The binder covers a mostly helical patch on a rhodanese-like domain-containing protein from Butyricicoccus, where tyrosines, a leucine and an isoleucine lie among arginines, with loops along the edge. The binder is a 94-residue minibinder that meets this surface mainly through its second and third helices. All structures and binding effects here are computed rather than measured, so they may be mistaken.

Target sequence: MQIYRKTTQQMMADTRDKLILDLRKNREFRLGTIPGAVHIYWEDLQNQMQELPKDKPIYMMCYTGETSDEFAQWMQEHGWEAYSIEDGYRGFYRWQITQE

Starting binder: MSEELRRELLNALYRIKERIDAREEELMTPEDRRAMLRYAKNASPENREKALDLLDLIMELYQKADFDLTKMPEEDLKKILKKTNEVIKMVKSA

Here is the predicted structure of the unmutated complex.
Amino acid sequence: MQIYRKTTQQMMADTRDKLILDLRKNREFRLGTIPGAVHIYWEDLQNQMQELPKDKPIYMMCYTGETSDEFAQWMQEHGWEAYSIEDGYRGFYRWQITQE
Amino acid sequence: MSEELRRELLNALYRIKERIDAREEELMTPEDRRAMLRYAKNASPENREKALDLLDLIMELYQKADFDLTKMPEEDLKKILKKTNEVIKMVKSA
């Protein structure tokens, strides 16, 4: 069961107080990101895992989802409610243009 | 399709080509990305997919080069230029 994957639509529908992490490089983040996302490059995240909250959902994004899949899976095994946004930033901007 | 949206996309695509030609570090700006998305939102489904396929390609290959155009292999630059030219032709013929 792919309990660590959510689509962009599922994430946007989650109305709980949630943390969105953009794991991409700084230049990629500055080029465009999910509104409200906090930037932390995935290599830096490895050194800061214990600072992440365990009492709220965490959604993580890279461009295509592969790196965020690995983090979400590991984090769920270690007590976080963590999700990978399965289609990454590409999925977000494709979802965004279908709105309204 | 407004003439403004078409013009904004064409301007973004020509800027991308100019930066490739000049071997600048920055391939695509947030303005360029917004122009492509605004066009795609208002385009026919077929033209939307072509614009989005170009954006997907740029983002993929640019990210692979650590967002530094000077590090992009010539093969990747050729792929971007080819698809960019296809989109330019599409926009001009629409």

Each mutant is built on the best design so far, the current lead, and compared with it.

## Mutant 1: Glu49Met

Glu49, on the binder's third helix, forms a salt bridge with the target's Arg94. With Glu49Met, the binder is predicted to bind about as strongly. Methionine only grazes Arg94, so this bridge seems dispensable, perhaps because the binder's Asp53 and Asp56 also pair with that arginine. The edit is not kept.

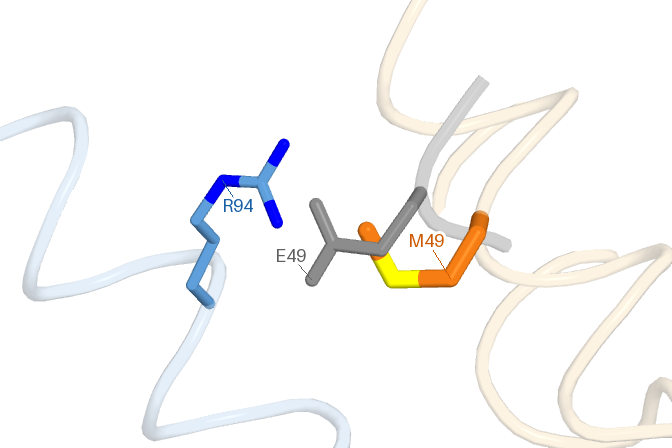
Glu49Met beside the target's Arg94, with the old side chain in gray, the new one in orange and target residues in blue. Only one of the repeated predictions is pictured each time, with dashes for its possible hydrogen bonds; the discussion ignores those that don't recur across predictions.

## Mutant 2: Arg48Lys/Gln63Lys

On the third helix, Arg48 rests against the target's Ile97, while Gln63 brushes its Glu28. In the predictions, Arg48Lys/Gln63Lys roughly matches the current lead. Lys48 keeps the Ile97 contact, and Lys63 forms a salt bridge with Glu28 and leans on the target's Tyr63, which the binder's Met59 stops touching. Gains and losses may cancel, and neither edit is kept.

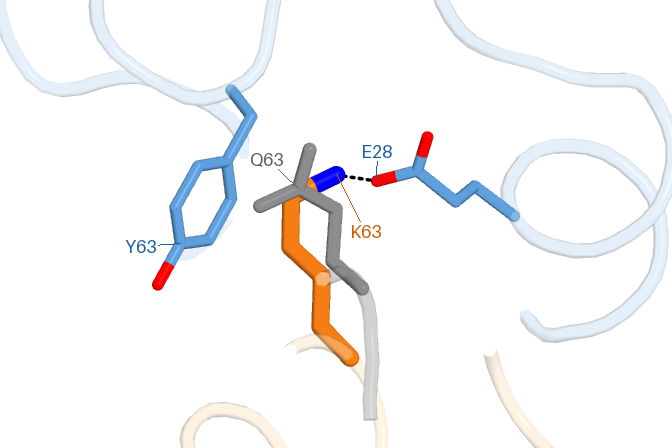
Gln63Lys with the target's Glu28 and Tyr63.

## Mutant 3: Arg48Phe/Leu52Asp

Arg48 touches the target's Ile97, and Leu52, a turn along the helix, nestles against its Tyr93, Arg94 and Ile97. Together, Arg48Phe/Leu52Asp lowers the expected affinity. The mutant cannot be placed reliably on the target, and this pair alone cannot show which edit is responsible. Both are dropped.

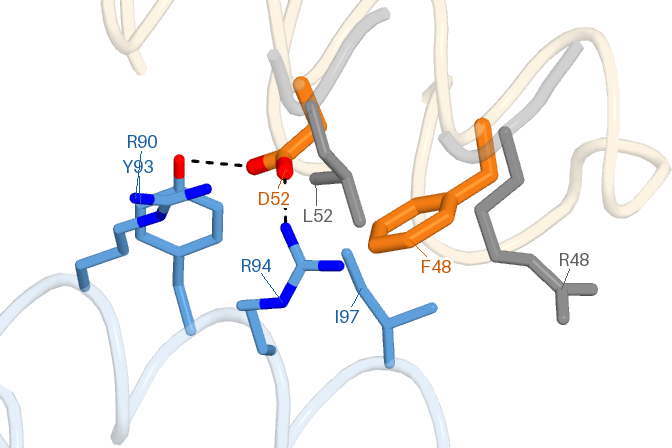
Arg48Phe/Leu52Asp with the target's Arg90, Tyr93, Arg94 and Ile97.

## Mutant 4: Leu52Asp

Here only Leu52 changes, at its seat against the target's Tyr93, Arg94 and Ile97. If the binder carries Leu52Asp, it is predicted to bind less strongly. Again no dependable binding arrangement emerges, so this edit is enough to do harm, and it is discarded. A short, charged side chain probably pays to shed its water in this greasy spot, even with an arginine nearby.

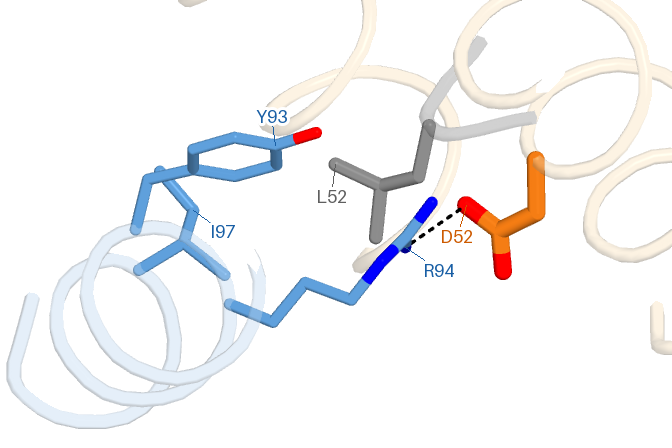
Leu52Asp with the target's Tyr93, Arg94 and Ile97.

## Mutant 5: Arg33Phe

Arg33, on the second helix, lies against the target's Leu31 and hydrogen-bonds to that residue's backbone and to Tyr89. Arg33Phe outperforms the current lead by a wide predicted margin. The new ring packs against the target's Tyr89 and Tyr93, although the binder's Tyr62 loses touch with Leu31. Covering these aromatic surfaces seems worth more than the arginine's hydrogen bonds, which compete with water. This mutant becomes the current lead.

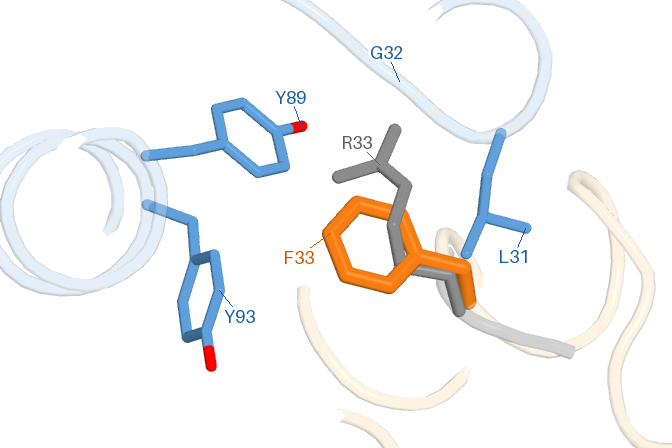
Arg33Phe with the target's Leu31, Gly32, Tyr89 and Tyr93.

## Mutant 6: Phe67His

Phe67, in the loop after the third helix, packs against the target's Arg27 and Glu28 and makes a backbone hydrogen bond to Arg27. Introducing Phe67His leaves the modelled affinity about the same. Histidine keeps the packing without the hydrogen bond, and the binder's Met59 picks up the target's Tyr89. Either ring seems to serve at this polar edge, and Phe67 stays.

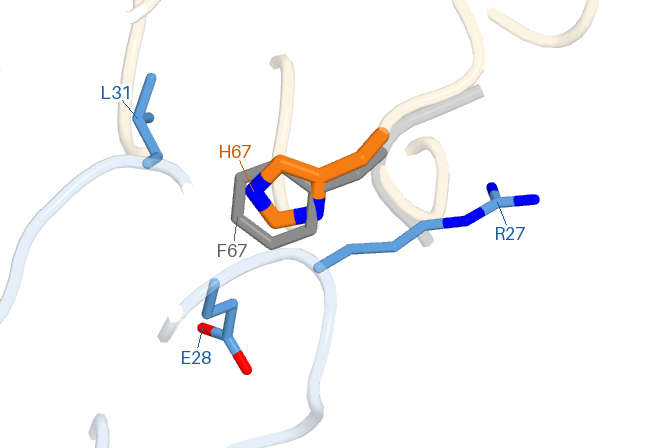
Phe67His with the target's Arg27, Glu28 and Leu31.

## Mutant 7: Leu52Met/Glu60Asn

In the current lead, Leu52 touches the target's Arg94 and Ile97, while Glu60, further along the helix, has no lasting partner on the target. Given Leu52Met/Glu60Asn, the binder is expected to bind more strongly. Met52 reaches Tyr93 as well, and Asn60 just skims the target's Tyr63. Methionine's longer, flexible chain may fill the space better, though this mutant cannot divide the credit. Both edits go forward.

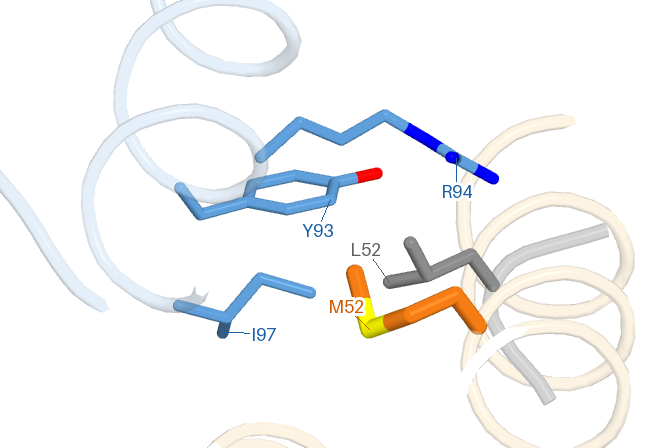
Leu52Met with the target's Tyr93, Arg94 and Ile97.

## Mutant 8: Gln63Trp

The binder's Gln63 now rests on the target's Tyr63. Gln63Trp beats the current lead in the predictions. Tryptophan keeps that contact and extends to the target's Thr64. Its broad ring probably covers more of this loop than glutamine or the earlier lysine could. The edit joins the current lead.

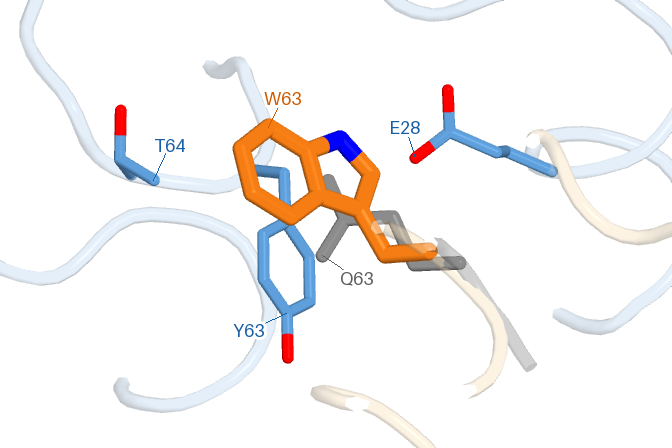
Gln63Trp with the target's Glu28, Tyr63 and Thr64.

## Mutant 9: Glu25Asp

The binder's loop residue Glu25 starts out in a salt bridge with the target's Arg27, but hardly reaches it in the current lead. Glu25Asp leaves the predicted affinity essentially unchanged. The shorter aspartate makes no persistent contact, and there was probably little to lose. Glu25 stays.

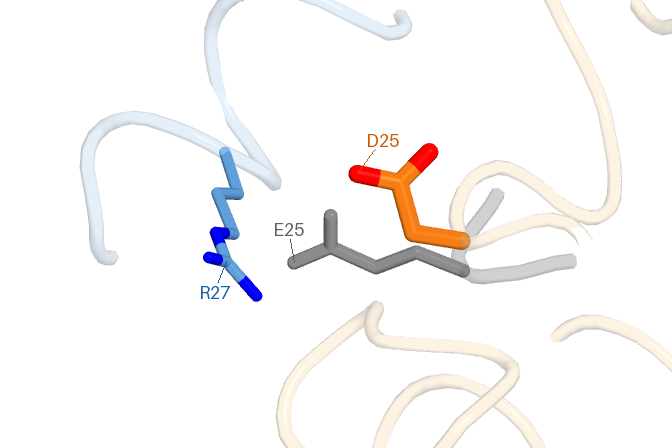
Glu25Asp with the target's Arg27.

## Mutant 10: Asp66Tyr

Asp66, in the loop after the third helix, forms a salt bridge with the target's Lys25. If edited by Asp66Tyr, the binder is predicted to hold on about as well. Tyrosine makes only glancing contact with the lysine, suggesting that this peripheral charge pair adds little. The edit is not adopted.

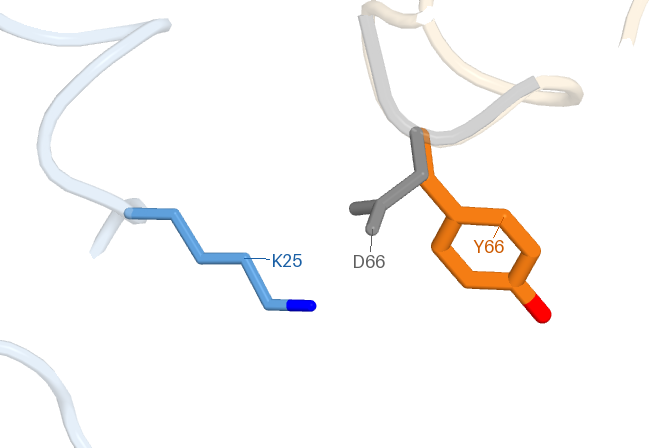
Asp66Tyr with the target's Lys25.

## Mutant 11: Asp56Leu

Asp56, midway along the third helix, lies against the target's Arg90, forms salt bridges with Arg90 and Arg94, and hydrogen-bonds to Tyr93. Asp56Leu falls far below the current lead in predicted binding. Leucine touches Arg90 and Tyr93 but cannot make the polar bonds. The binder's Glu49 and Met52 also lose Arg94, and its Leu37 loses Ile97. The aspartate appears to organize this whole region, and it stays.

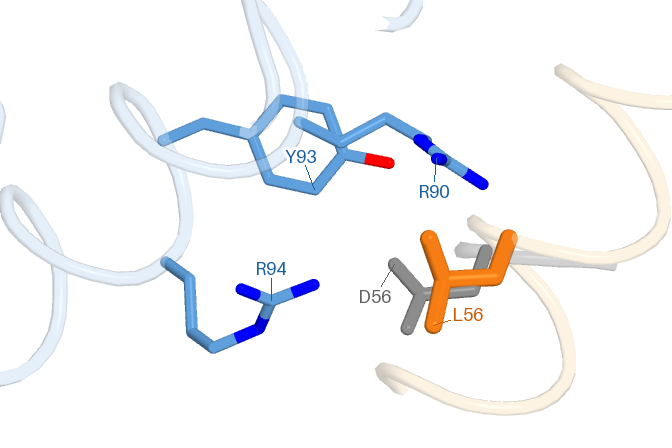
Asp56Leu with the target's Arg90, Tyr93 and Arg94.

## Mutant 12: Met52Leu

Met52 contacts the target's Tyr93, Arg94 and Ile97. Met52Leu, which restores the starting residue while leaving Asn60 in place, weakens the computed affinity. Leucine keeps Arg94 and Ile97 but misses Tyr93. This isolates a benefit of methionine, probably its reach to the tyrosine, and Met52 is retained.

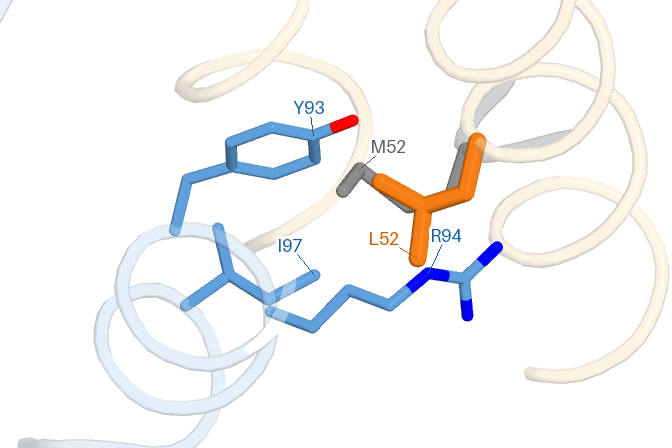
Met52Leu with the target's Tyr93, Arg94 and Ile97.

## Mutant 13: Asp56Glu

Asp56 links the target's Arg90, Arg94 and Tyr93, and Asp56Glu lengthens it by one carbon at the same charge. So edited, the binder is expected to bind less strongly. Glutamate still pairs with Arg94 and touches Tyr93, but loses Arg90 and the tyrosine hydrogen bond. The binder's Asp53 also loses its bridge to Arg94. The position of the charge seems to matter along with its sign, so Asp56 remains.

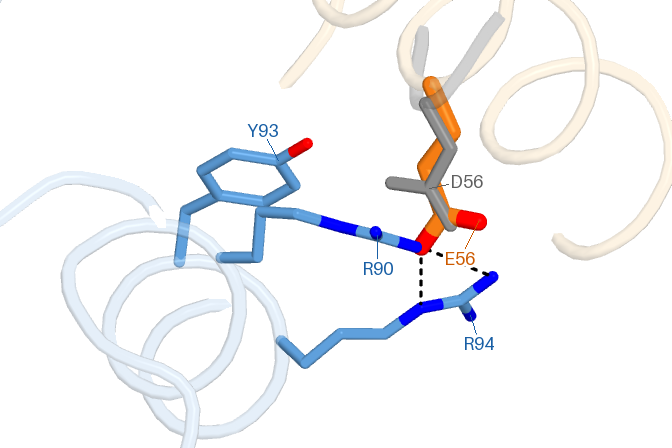
Asp56Glu with the target's Arg90, Tyr93 and Arg94.

## Mutant 14: Asn60Gln

Asn60 now shares a hydrogen bond involving the backbone with the target's Tyr63. Asn60Gln comes out about level with the current lead in the predictions. Glutamine preserves that bond, so side-chain length seems to matter little between these amides. Asn60 stays.

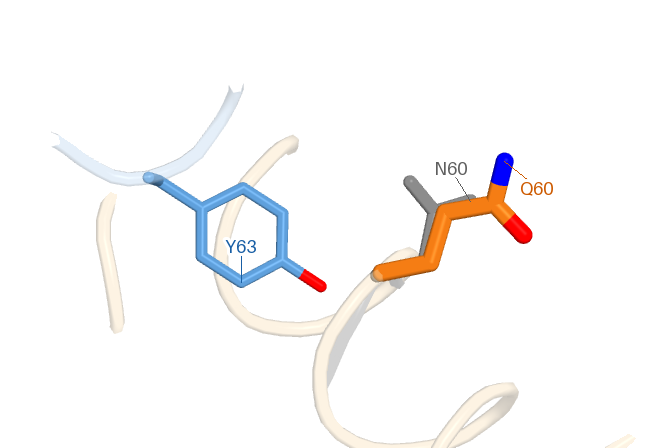
Asn60Gln with the target's Tyr63.

## Mutant 15: Leu55Met/Asp56Thr

Leu55, on the third helix, packs against the target's Tyr93, while its neighbor Asp56 bonds to Arg90, Arg94 and Tyr93. Introduced together, Leu55Met/Asp56Thr sharply reduces the predicted affinity. Met55 keeps Tyr93, but Thr56 offers only a hydrogen bond to Arg94. The binder's Glu49 and Asp53 lose their bridges to Arg94 and its Met59 loses Tyr93, while its Asp66 settles against the target's Lys25. Losing the aspartate's charge would fit the other results at position 56, but Met55 may contribute. Neither edit is kept.

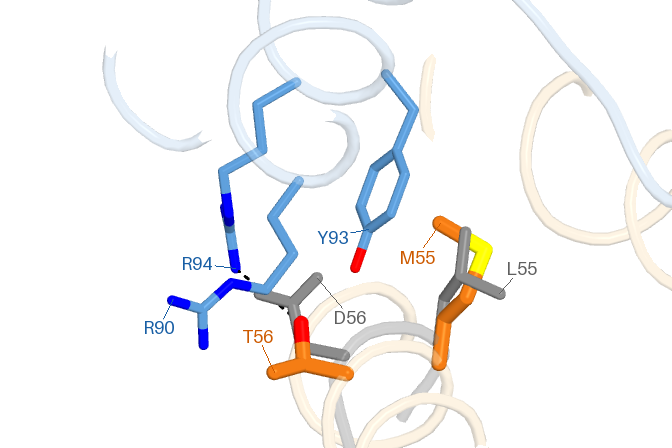
Leu55Met/Asp56Thr with the target's Arg90, Tyr93 and Arg94.

## Mutant 16: Leu55Arg

Leu55 provides a nonpolar contact with the target's Tyr93. With Leu55Arg, the binder is predicted to bind far more weakly. No trustworthy placement results, so there are no contacts to explain the loss. A bulky positive side chain may fit poorly in a nonpolar spot close to the target's own arginines. The edit is dropped.

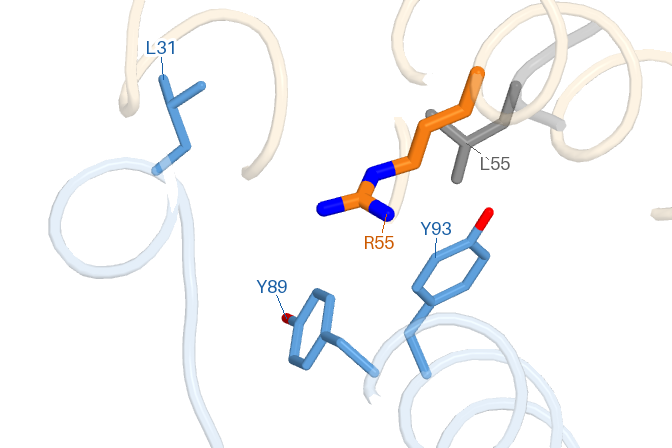
Leu55Arg with the target's Leu31, Tyr89 and Tyr93.

## The overall best design

Mutant 8 is the best design, carrying Arg33Phe/Leu52Met/Glu60Asn/Gln63Trp. It is predicted to bind far better than the starting binder, and its interface is modelled with confidence.

Final binder: MSEELRRELLNALYRIKERIDAREEELMTPEDFRAMLRYAKNASPENREKAMDLLDLIMNLYWKADFDLTKMPEEDLKKILKKTNEVIKMVKSA

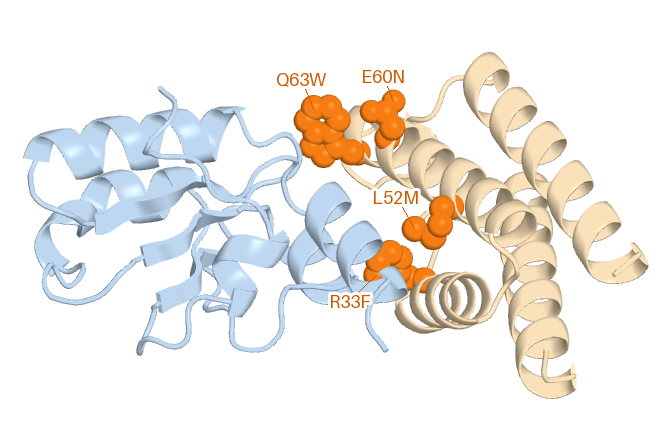
The whole final complex, with the target in pale blue, the binder in pale orange and the side chains that differ from the start as orange spheres.

## What this target wants

The predictions favor nonpolar cover over the target's Leu31, Tyr89, Tyr93 and Ile97. On the binder, that means an aromatic ring at 33, methionine at 52 and leucine at 55, supported by the untested Pro30, Leu37 and Met59. A broad ring at binder position 63 suits the target's Tyr63 and Thr64.

Beside that packing, they favor aspartate at binder position 56, where it joins the target's Arg90, Arg94 and Tyr93. Even glutamate falls short there.

The tested edits at binder positions 25, 49, 66 and 67, and the swap between amides at 60, make little predicted difference, so salt bridges at the rim appear to offer little. The changes to avoid are removing or shifting the charge at 56, and putting a charge into the packed region, as with aspartate at 52 or arginine at 55.